# Mutating a minibinder against a powdery mildew serine hydrolase

The starting design is a 91-residue minibinder that lays an extended loop and two helices against a serine hydrolase domain-containing protein from the Erysiphaceae. All structures and binding outcomes here are predictions, with no measured affinity behind them.

The target sequence, possibly one domain of the protein: MASLVGDKAKELETDHNALSTVRKLKILMLHGYTQSGPLFHAKTRALEKLLEKHIPSGNKTSSLPDYPGGVQLIYPTAPFRLSTQEIPGFLADNSDECIDRWAWWTREKDCDKYKGFEQGLSTIASIIRANNGIDGVIGFSQGAAAAALVASLLEPGRRQVFEQMHKKDPQTLAFPEEWCDLNNMIPNGLKFAVAYSGFQPSHPAYQAFFEPKIQTPTLHFIGSLDTVLDETRSRALVEKCISEKSKLVSHPGGHFVPNDKRMVSVLIAFIRECVTDQTQHP

The starting binder: GDEDLEDAPDAPIVDPDFVVSIEEINERAIEFLKELLKMSEEELLRHVENLVKYNARSNPKMRAGYRAYKRYKRGEITYEELVEILKELAK

Here is the predicted structure of the unmutated complex.
Amino acid sequence: MASLVGDKAKELETDHNALSTVRKLKILMLHGYTQSGPLFHAKTRALEKLLEKHIPSGNKTSSLPDYPGGVQLIYPTAPFRLSTQEIPGFLADNSDECIDRWAWWTREKDCDKYKGFEQGLSTIASIIRANNGIDGVIGFSQGAAAAALVASLLEPGRRQVFEQMHKKDPQTLAFPEEWCDLNNMIPNGLKFAVAYSGFQPSHPAYQAFFEPKIQTPTLHFIGSLDTVLDETRSRALVEKCISEKSKLVSHPGGHFVPNDKRMVSVLIAFIRECVTDQTQHP
Amino acid sequence: GDEDLEDAPDAPIVDPDFVVSIEEINERAIEFLKELLKMSEEELLRHVENLVKYNARSNPKMRAGYRAYKRYKRGEITYEELVEILKELAK
């Protein structure tokens, strides 16, 4: 009988490699304030179906050679369950005892700094780790702001920026420890980040996320009739992303993820460009 | 009742990071409607459904506008009649 250690190590390594041979394009889907993973999934089902149609598994004409398993959308729920008192403008009739409303972070009254920000990021790190990495991120509103943070934290060299900035100004956030091993898992960073009605977390403590600008390719959707989020807030996030790799699209709607065929086609085209044209030609 | 709103989304999500009240959201919707009413028929029709539909559950004026828009789509009123209704709501 072969040695227990040698044969077990080889066998386990073989099984691990077999589990990783069906590669999928993994996209993290970050919901907005007061939403949940299941709710966001339901609201983006049309988007999911079109992505699966245009990035199918197998060896079809539209298949991506590097992703023979097609696309996989990952819909986590944020860590902070909200009470009705934490939902501004929610005039509860108090019939909703089991509220499925969550947030990635919250904000204390009259405080520009986010409450639970580190735990929100830690939750995302755990989800990325549990999925053995991700290739891209898509977020809506608060989840779009989070998507930009995720893209930034995964960029090569960003950890050193955080460390240098924190050394000079301890008020700035230190690089989150839970993210250190993710840089090894995703050494070249994300292929793309998509922000639906996004904004920049602007407190000075968060400067290292955005200075230098985010290098990850980004796509930003802004609703021209958005009654909730002022367009200047979304454009502030765009300005923190490198212009050569950033696209901004206006749709004729409000504060939501547009699911019409035209807007989803813009998303699909952007994703395919980011994952098939990886070399910046000399 | 409100079965004619089944295809309208839930009320707008309010994030405390934006510090926006329901009253302010409703005022912004009316201001957008006023701007659309200054535009061509093509531009108004490209945008008006999204404005009135997605604010229908939280804004009584947008709700009335969405109901009028659906009557227009069903051929029950003309474009000119729709515009007259929307102008009255924007007052």
């Amino acid at each position: 009988m072969a040695s227990l250690v040698g044969d077990k190590a080889k066998e386990l390594e073989t099984d691990h490699n077999a589990l990783s041979t069906v590669r999928k394009l993994k996209i993290l889907m970050l919901h907005g304030y007061t939403q949940s993973g299941p709710l966001f999934h339901a609201k983006t089902r049309a988007l999911e179906k079109l992505l699966e149609k245009h990035i199918p598994s197998g060896n079809k004409t539209s298949s991506l050679p590097d992703y023979p398993g097609g696309v996989q959308l990952i819909y986590p729920t944020a860590p902070f369950r909200l009470s009705t008192q934490e939902i501004p403008g929610f005039l509860a009739d108090n019939s909703d005892e089991c509220i499925d409303r969550w947030a990635w972070w919250t904000r204390e009254k009259d405080c520009d700094k986010y409450k639970g920000f580190e735990q929100g990021l830690s939750t995302i790190a755990s989800i990325i780790r549990a999925n053995n990495g991700i290739d891209g991120v898509i977020g809506f509103s608060q989840g779009a702001a989070a998507a930009a943070l995720v893209a930034s934290l995964l960029e090569p060299g960003r950890r050193q920026v955080f460390e240098q900035m924190h050394k000079k100004d301890p008020q700035t956030l230190a690089f989150p420890e839970e993210w250190c091993d993710l840089n090894n898992m995703i050494p070249n960073g994300l292929k793309f980040a998509v922000a639906y009605s996004g904004f920049q977390p602007s407190h000075p403590a968060y400067q290292a996320f955005f200075e230098p600008k985010i290098q990850t390719p980004t796509l930003h959707f802004i609703g021209s009739l958005d009654t909730v989020l002022d367009e200047t807030r979304s454009r502030a996030l765009v300005e923190k992303c490198i212009s050569e790799k950033s696209k901004l699209v206006s749709h004729p709607g409000g504060h939501f993820v547009p699911n019409d065929k035209r807007m989803v086609s813009v998303l699909i085209a952007f994703i395919r460009e980011c994952v098939t044209d990886q070399t910046q030609h000399p | 009742g409100d079965e004619d709103l089944e295809d309208a989304p839930d009320a707008p999500i309010v994030d405390p990071d934006f510090v926006v009240s329901i009253e302010e959201i409703n005022e912004r919707a009316i201001e957008f409607l006023k701007e659309l009413l200054k535009m061509s028929e093509e531009e108004l029709l490209r945008h008006v459904e999204n404005l009135v539909k997605y604010n229908a559950r939280s804004n009584p004026k947008m709700r009335a506008g969405y109901r009028a828009y659906k009557r227009y789509k069903r051929g029950e009123i003309t474009y000119e009649e729709l515009v007259e209704i929307l102008k009255e709501l924007a007052k």

In the binder's loop, V14 rests on the target's P88 and P16 on its Y33. D17 reaches the target's R107, Y114 and R233, while F18 lies against target residues F199, V228 and L229. The binder's first helix follows the target loop bearing L225 and T227, and its second helix meets the target's P252 and F256. All mutations are in the binder, and each candidate is built on, and compared with, the best design so far.

## 1. D15N/F32L

D15 only grazes the target's Y33, S141, Q142 and F199, while F32, on the first helix, covers its L225 and T227. The candidate comes out behind in the prediction. N15 settles against Y33, but L32 reaches only L225, and the binder's N50 loses its packing on the target's P252 and G253. Leucine may cover this loop less well than a ring, though the lost charge at 15 could also matter.

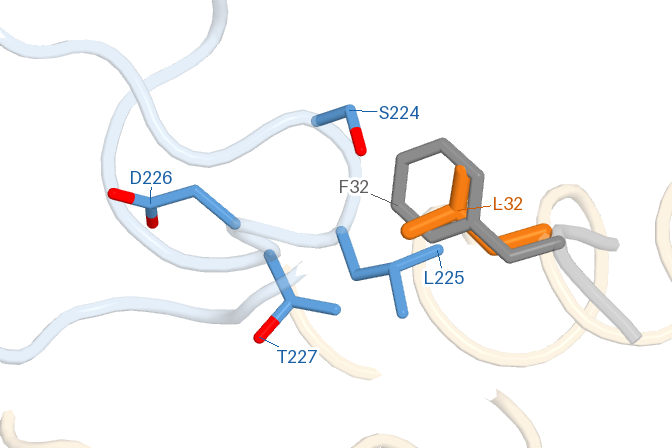
F32L beside target residues S224 to T227, with the old side chain gray, the new one orange and the target's residues blue. Throughout, dashed lines are the polar contacts of just the one model drawn; a bond that most other predictions lack is treated as absent in the text.

## 2. H47S/Y54W

Both positions are on the second helix, H47 against the target's L225 and P252, and Y54 against its F256. The predicted loss is large. No reliable bound arrangement emerges, leaving no contacts to interpret. Serine may be too small or tryptophan too bulky.

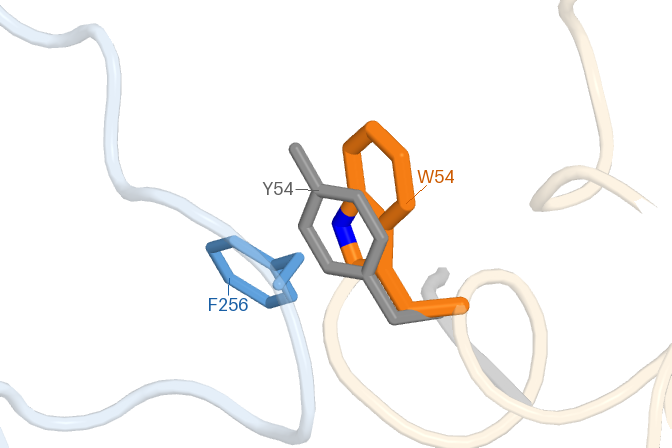
Y54W with the target's F256.

## 3. F32Y/H47I

This adds a hydroxyl to the ring lying over the target's L225 and T227, and replaces the histidine touching L225 and P252. The pair is predicted to be neutral. Y32 keeps its contacts and adds a hydrogen bond to the target's D226 backbone, while I47 retains only L225. Gains and losses may cancel, and the starting design stays in place.

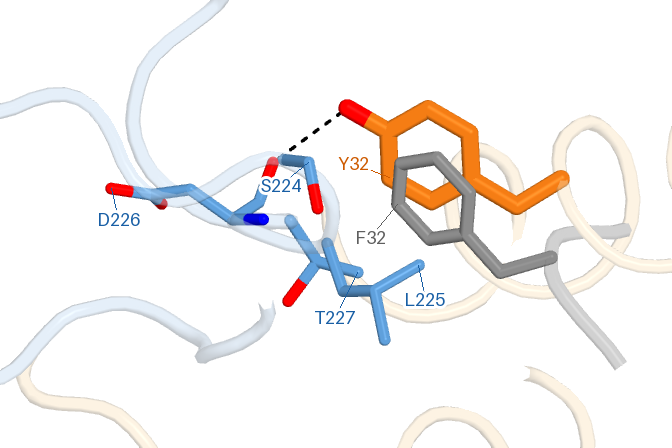
F32Y alongside target residues S224 to T227.

## 4. F18L/H47L

F18 occupies the hydrophobic patch formed by the target's F199, V228 and L229, and H47 spans its L225 and P252. Changing both to leucine gives a large predicted gain, making this the best design so far.

The binder shifts on the target. L18 keeps the same partners, L47 rests on P252, and the binder's V19 now meets V228, although I22 leaves the target's G89. A smaller side chain at 18 may let the loop seat better, and leucine suits the nonpolar face of a proline. Either mutation, or both, could be responsible.

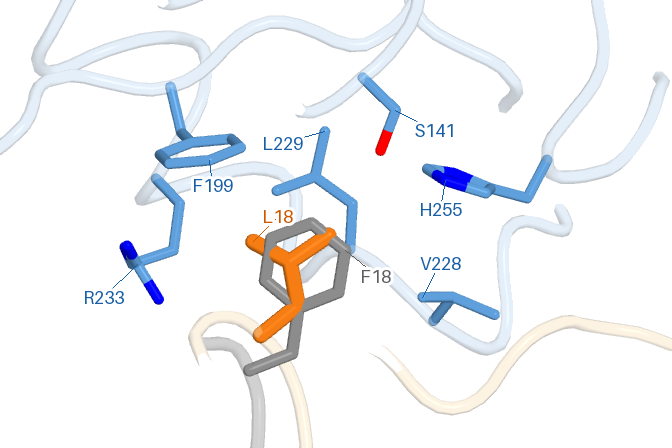
F18L among the target's F199, V228, L229 and H255.

## 5. V14I/N50S

The loop residue V14 leans on the target's P88. N50, on the second helix, touches P252 and hydrogen-bonds to its backbone. This pair is computed to be strongly unfavorable. I14 still meets P88 and S50 keeps the hydrogen bond, but the packing on P252 goes, as does the salt bridge from the binder's D17 to the target's R233. That distant loss suggests a disturbed loop, without showing which mutation causes it.

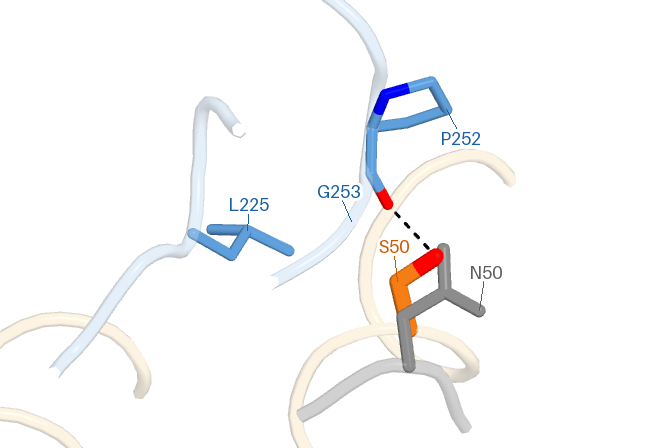
N50S near the target's L225, P252 and G253.

## 6. N55H

N55, on the second helix, just brushes the target's T227. With histidine there, the prediction is essentially unchanged. H55 lies against T227 and hydrogen-bonds to it, while a salt bridge between the binder's D10 and the target's K43 disappears. The added contact brings no evident net benefit, and N55 stays.

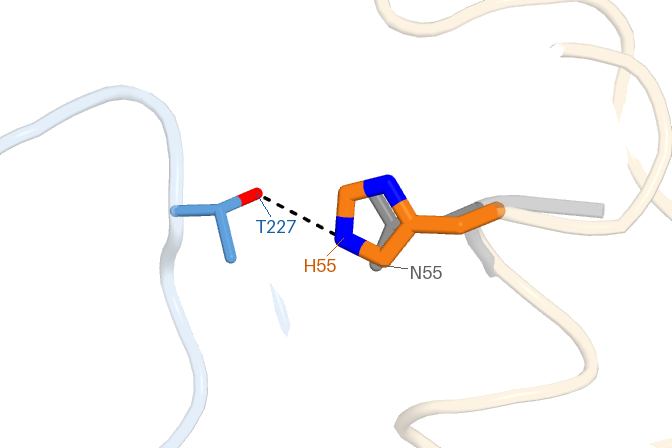
N55H with the target's T227.

## 7. N50T/Y54R

N50 holds the target's P252 backbone. A turn further along, Y54 lies against the target's H255 and F256 and hydrogen-bonds to the H255 backbone. The candidate falls far behind in the prediction, and its placement on the target is uncertain. Arginine may be a poor substitute for the tyrosine ring, and β-branched threonine is less comfortable in a helix.

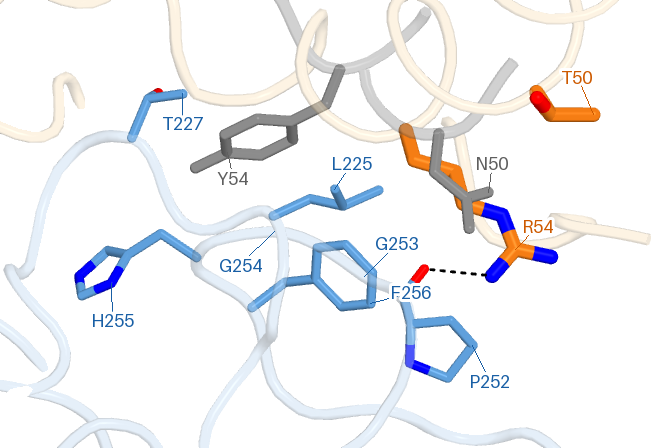
Y54R and N50T beside the target's P252 to F256, L225 and T227.

## 8. V20D

V20 sits in the loop leading into the first helix and has no persistent contact with the target. Aspartate is predicted to be beneficial, and this becomes the best design so far, carrying F18L/V20D/H47L.

D20 itself scarcely reaches the target's P88, so direct contacts do not explain the gain. The binder's D17 now lies against the target's R107, while V19 leaves the target's V228. Perhaps aspartate suits an exposed position better than valine, or favors a helpful loop conformation.

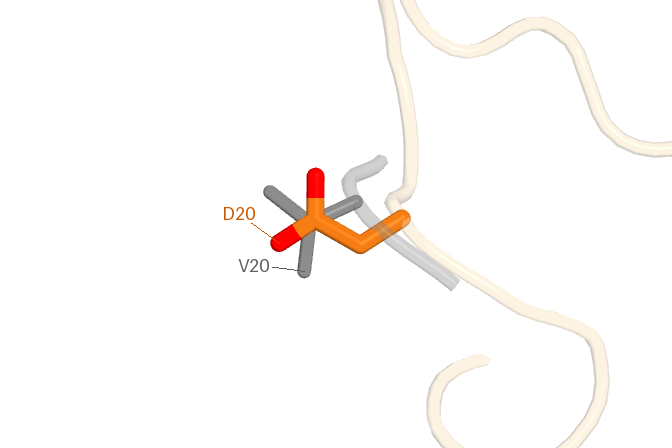
V20D, with no target residue near enough to be drawn.

## 9. D17S/L36E

D17 now forms salt bridges with the target's R107 and R233 and a hydrogen bond with its Y114. L36, on the first helix, is at the fringe of the target's L225. The result is a large predicted loss. S17 keeps only a backbone hydrogen bond to R233, and E36 lies against L225. Removing a carboxylate from between two arginines is the likelier cause, but a charge beside a leucine may cost something too.

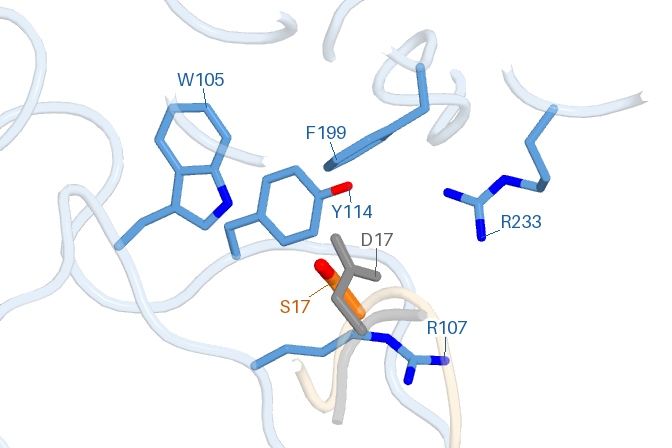
D17S among the target's R107, Y114, F199 and R233.

## 10. R28Q/Y54F

From the first helix, R28 lies along the target's T227 and hydrogen-bonds to the backbone of T227 and V228. Y54 rests on the target's F256. The combination is predicted to be strongly deleterious, and no dependable complex is modelled. Glutamine lacks arginine's reach and charge, and phenylalanine lacks the hydroxyl, so either could remove a useful polar interaction.

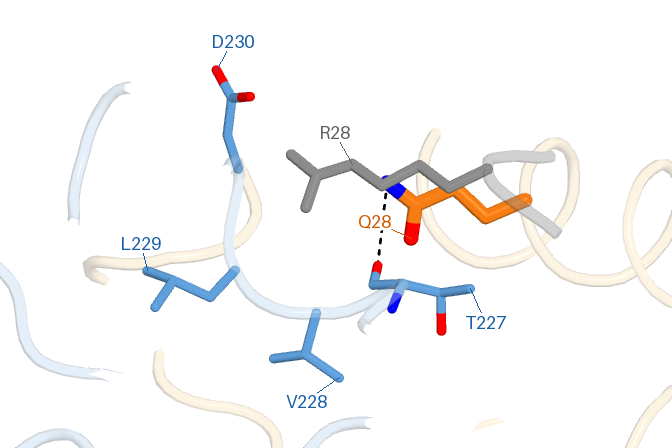
R28Q beside target residues T227 to D230.

## 11. L18Y

Tyrosine replaces the leucine on the target's F199, V228 and L229. This candidate comes out far behind in the prediction. Y18 keeps those partners and gains a hydrogen bond to the target's S141, but the binder shifts, and D17 loses its packing on R107 and its hydrogen bond to Y114. The larger side chain probably pushes the loop out of register. That would fit the earlier gain when a pair including F18L removed a ring here.

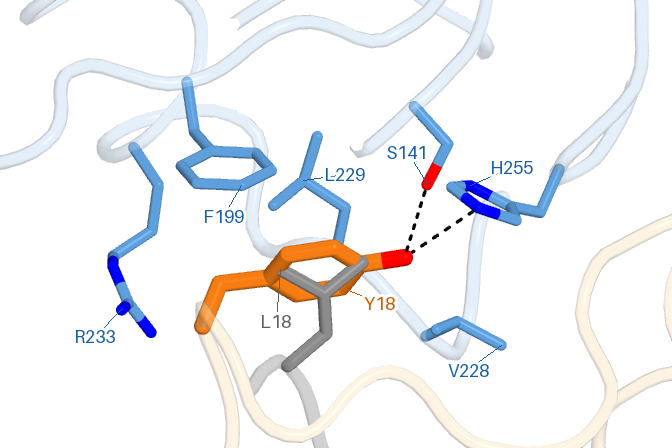
L18Y with the target's S141, F199, V228 and L229.

## 12. R28Q/A29R

R28 grips the backbone of the target's T227 and V228, while its neighbor A29 makes only glancing contact with T227. The pair is computed to be highly unfavorable, with no trustworthy binding geometry. An arginine one position along evidently does not rescue R28Q. Both candidates containing that glutamine fare badly, which casts suspicion on it, although each has a second mutation.

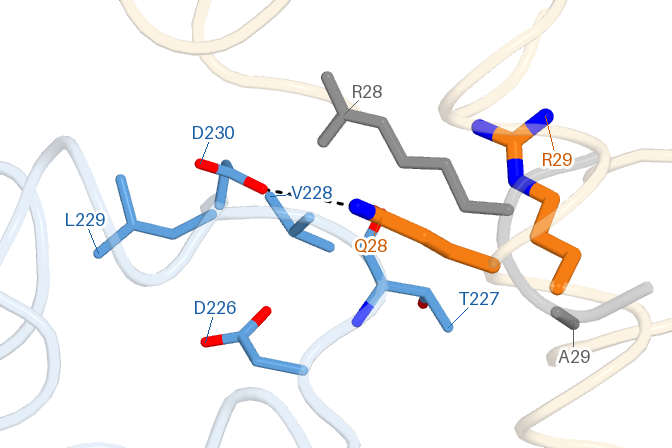
R28Q and A29R along target residues D226 to D230.

## 13. V14I/I25F

V14 contacts the target's P88, and I25, on the first helix, its V228. Enlarging both brings a large predicted loss. I14 stays on P88 and F25 spreads over T227 and V228, while the binder's F32 loses the target's S224. These contacts offer little explanation. V14I is shared with candidate 5, so the loop may tolerate the extra bulk poorly, but I25F cannot be cleared.

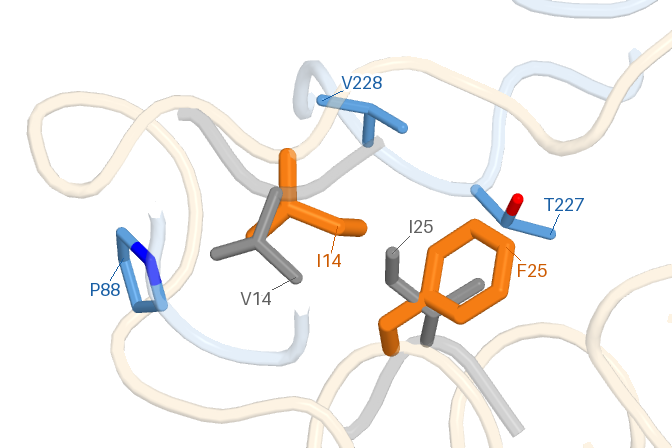
V14I and I25F with the target's P88, T227 and V228.

## 14. P16S/R28A

P16 nestles against the target's Y33 and P88, its backbone hydrogen-bonded to R107. R28 ties the first helix to the target's T227 and V228. Predicted binding drops sharply, and the binder finds no well-defined position. Serine loosens the loop and alanine has no side-chain hydrogen bonds to offer, so two attachment points may weaken together.

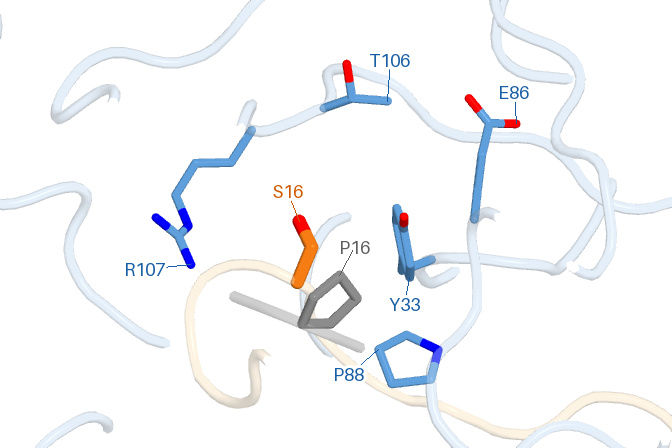
P16S near the target's Y33, P88 and R107.

## 15. N50S

In the best design so far, N50's contact is its hydrogen bond to the target's P252 backbone. Serine alone is predicted to be neutral and is not carried forward. S50 makes the same bond, so a smaller donor appears sufficient. This points toward V14I as the trouble in candidate 5, although that design lacked V20D.

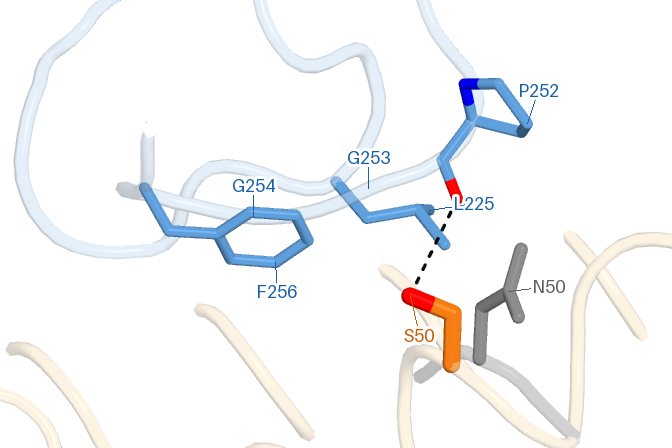
N50S with the target's P252, G253 and G254.

## 16. P16N

Asparagine replaces the proline that sits against the target's Y33 and P88. The mutation is predicted to be severely deleterious. N16 keeps the backbone hydrogen bond to R107 and adds one to the R107 backbone, but loses both ring contacts. Proline probably supplies nonpolar packing and a restrained backbone just ahead of D17, which would fit the result with P16S as well.

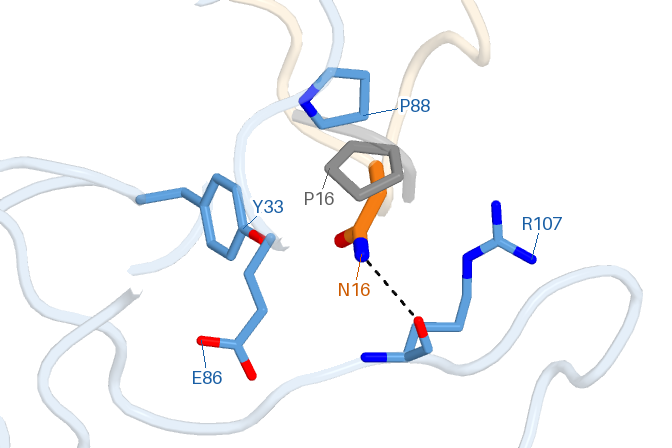
P16N among the target's Y33, E86, P88 and R107.

## The resulting design

The overall best is candidate 8, F18L/V20D/H47L. It comes out far ahead of the starting design in the prediction, and its interface is modelled with confidence.

Its sequence: GDEDLEDAPDAPIVDPDLVDSIEEINERAIEFLKELLKMSEEELLRLVENLVKYNARSNPKMRAGYRAYKRYKRGEITYEELVEILKELAK

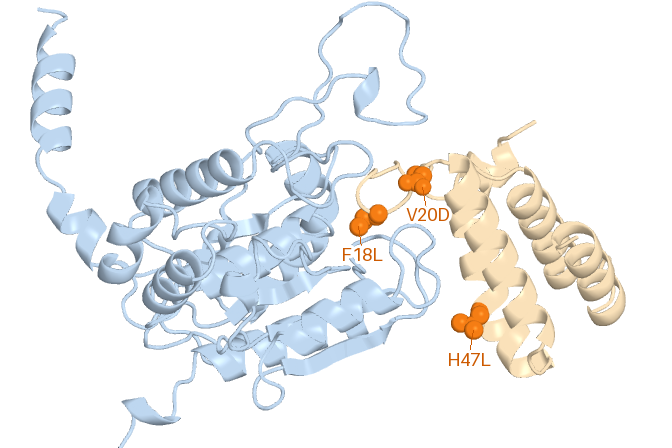
The final complex, with the target pale blue, the binder pale orange and the side chains that differ from the start as orange spheres.

## What this target wants from a binder

The predictions favor a precisely fitted binder loop: proline at 16 against the target's Y33 and P88, aspartate at 17 between its R107 and R233, and a compact hydrophobic side chain at 18 on its F199, V228 and L229. Asparagine at 16 and tyrosine at 18 are each costly alone, despite adding hydrogen bonds. Aspartate is preferred to valine at 20, and valine looks safer than isoleucine at 14.

On the helices, the predictions favor keeping R28 on the target's T227 and V228 backbone, an aromatic ring at 32 over L225 and T227, leucine at 47 on P252, and Y54 against F256. These preferences rest on paired mutations and are less certain, but every candidate replacing R28 or Y54 loses a well-defined complex. Position 50 accepts asparagine or serine as a donor to the P252 backbone. Throughout, the thing to avoid is trading the loop's packing and salt bridges for an extra hydrogen bond or a larger side chain.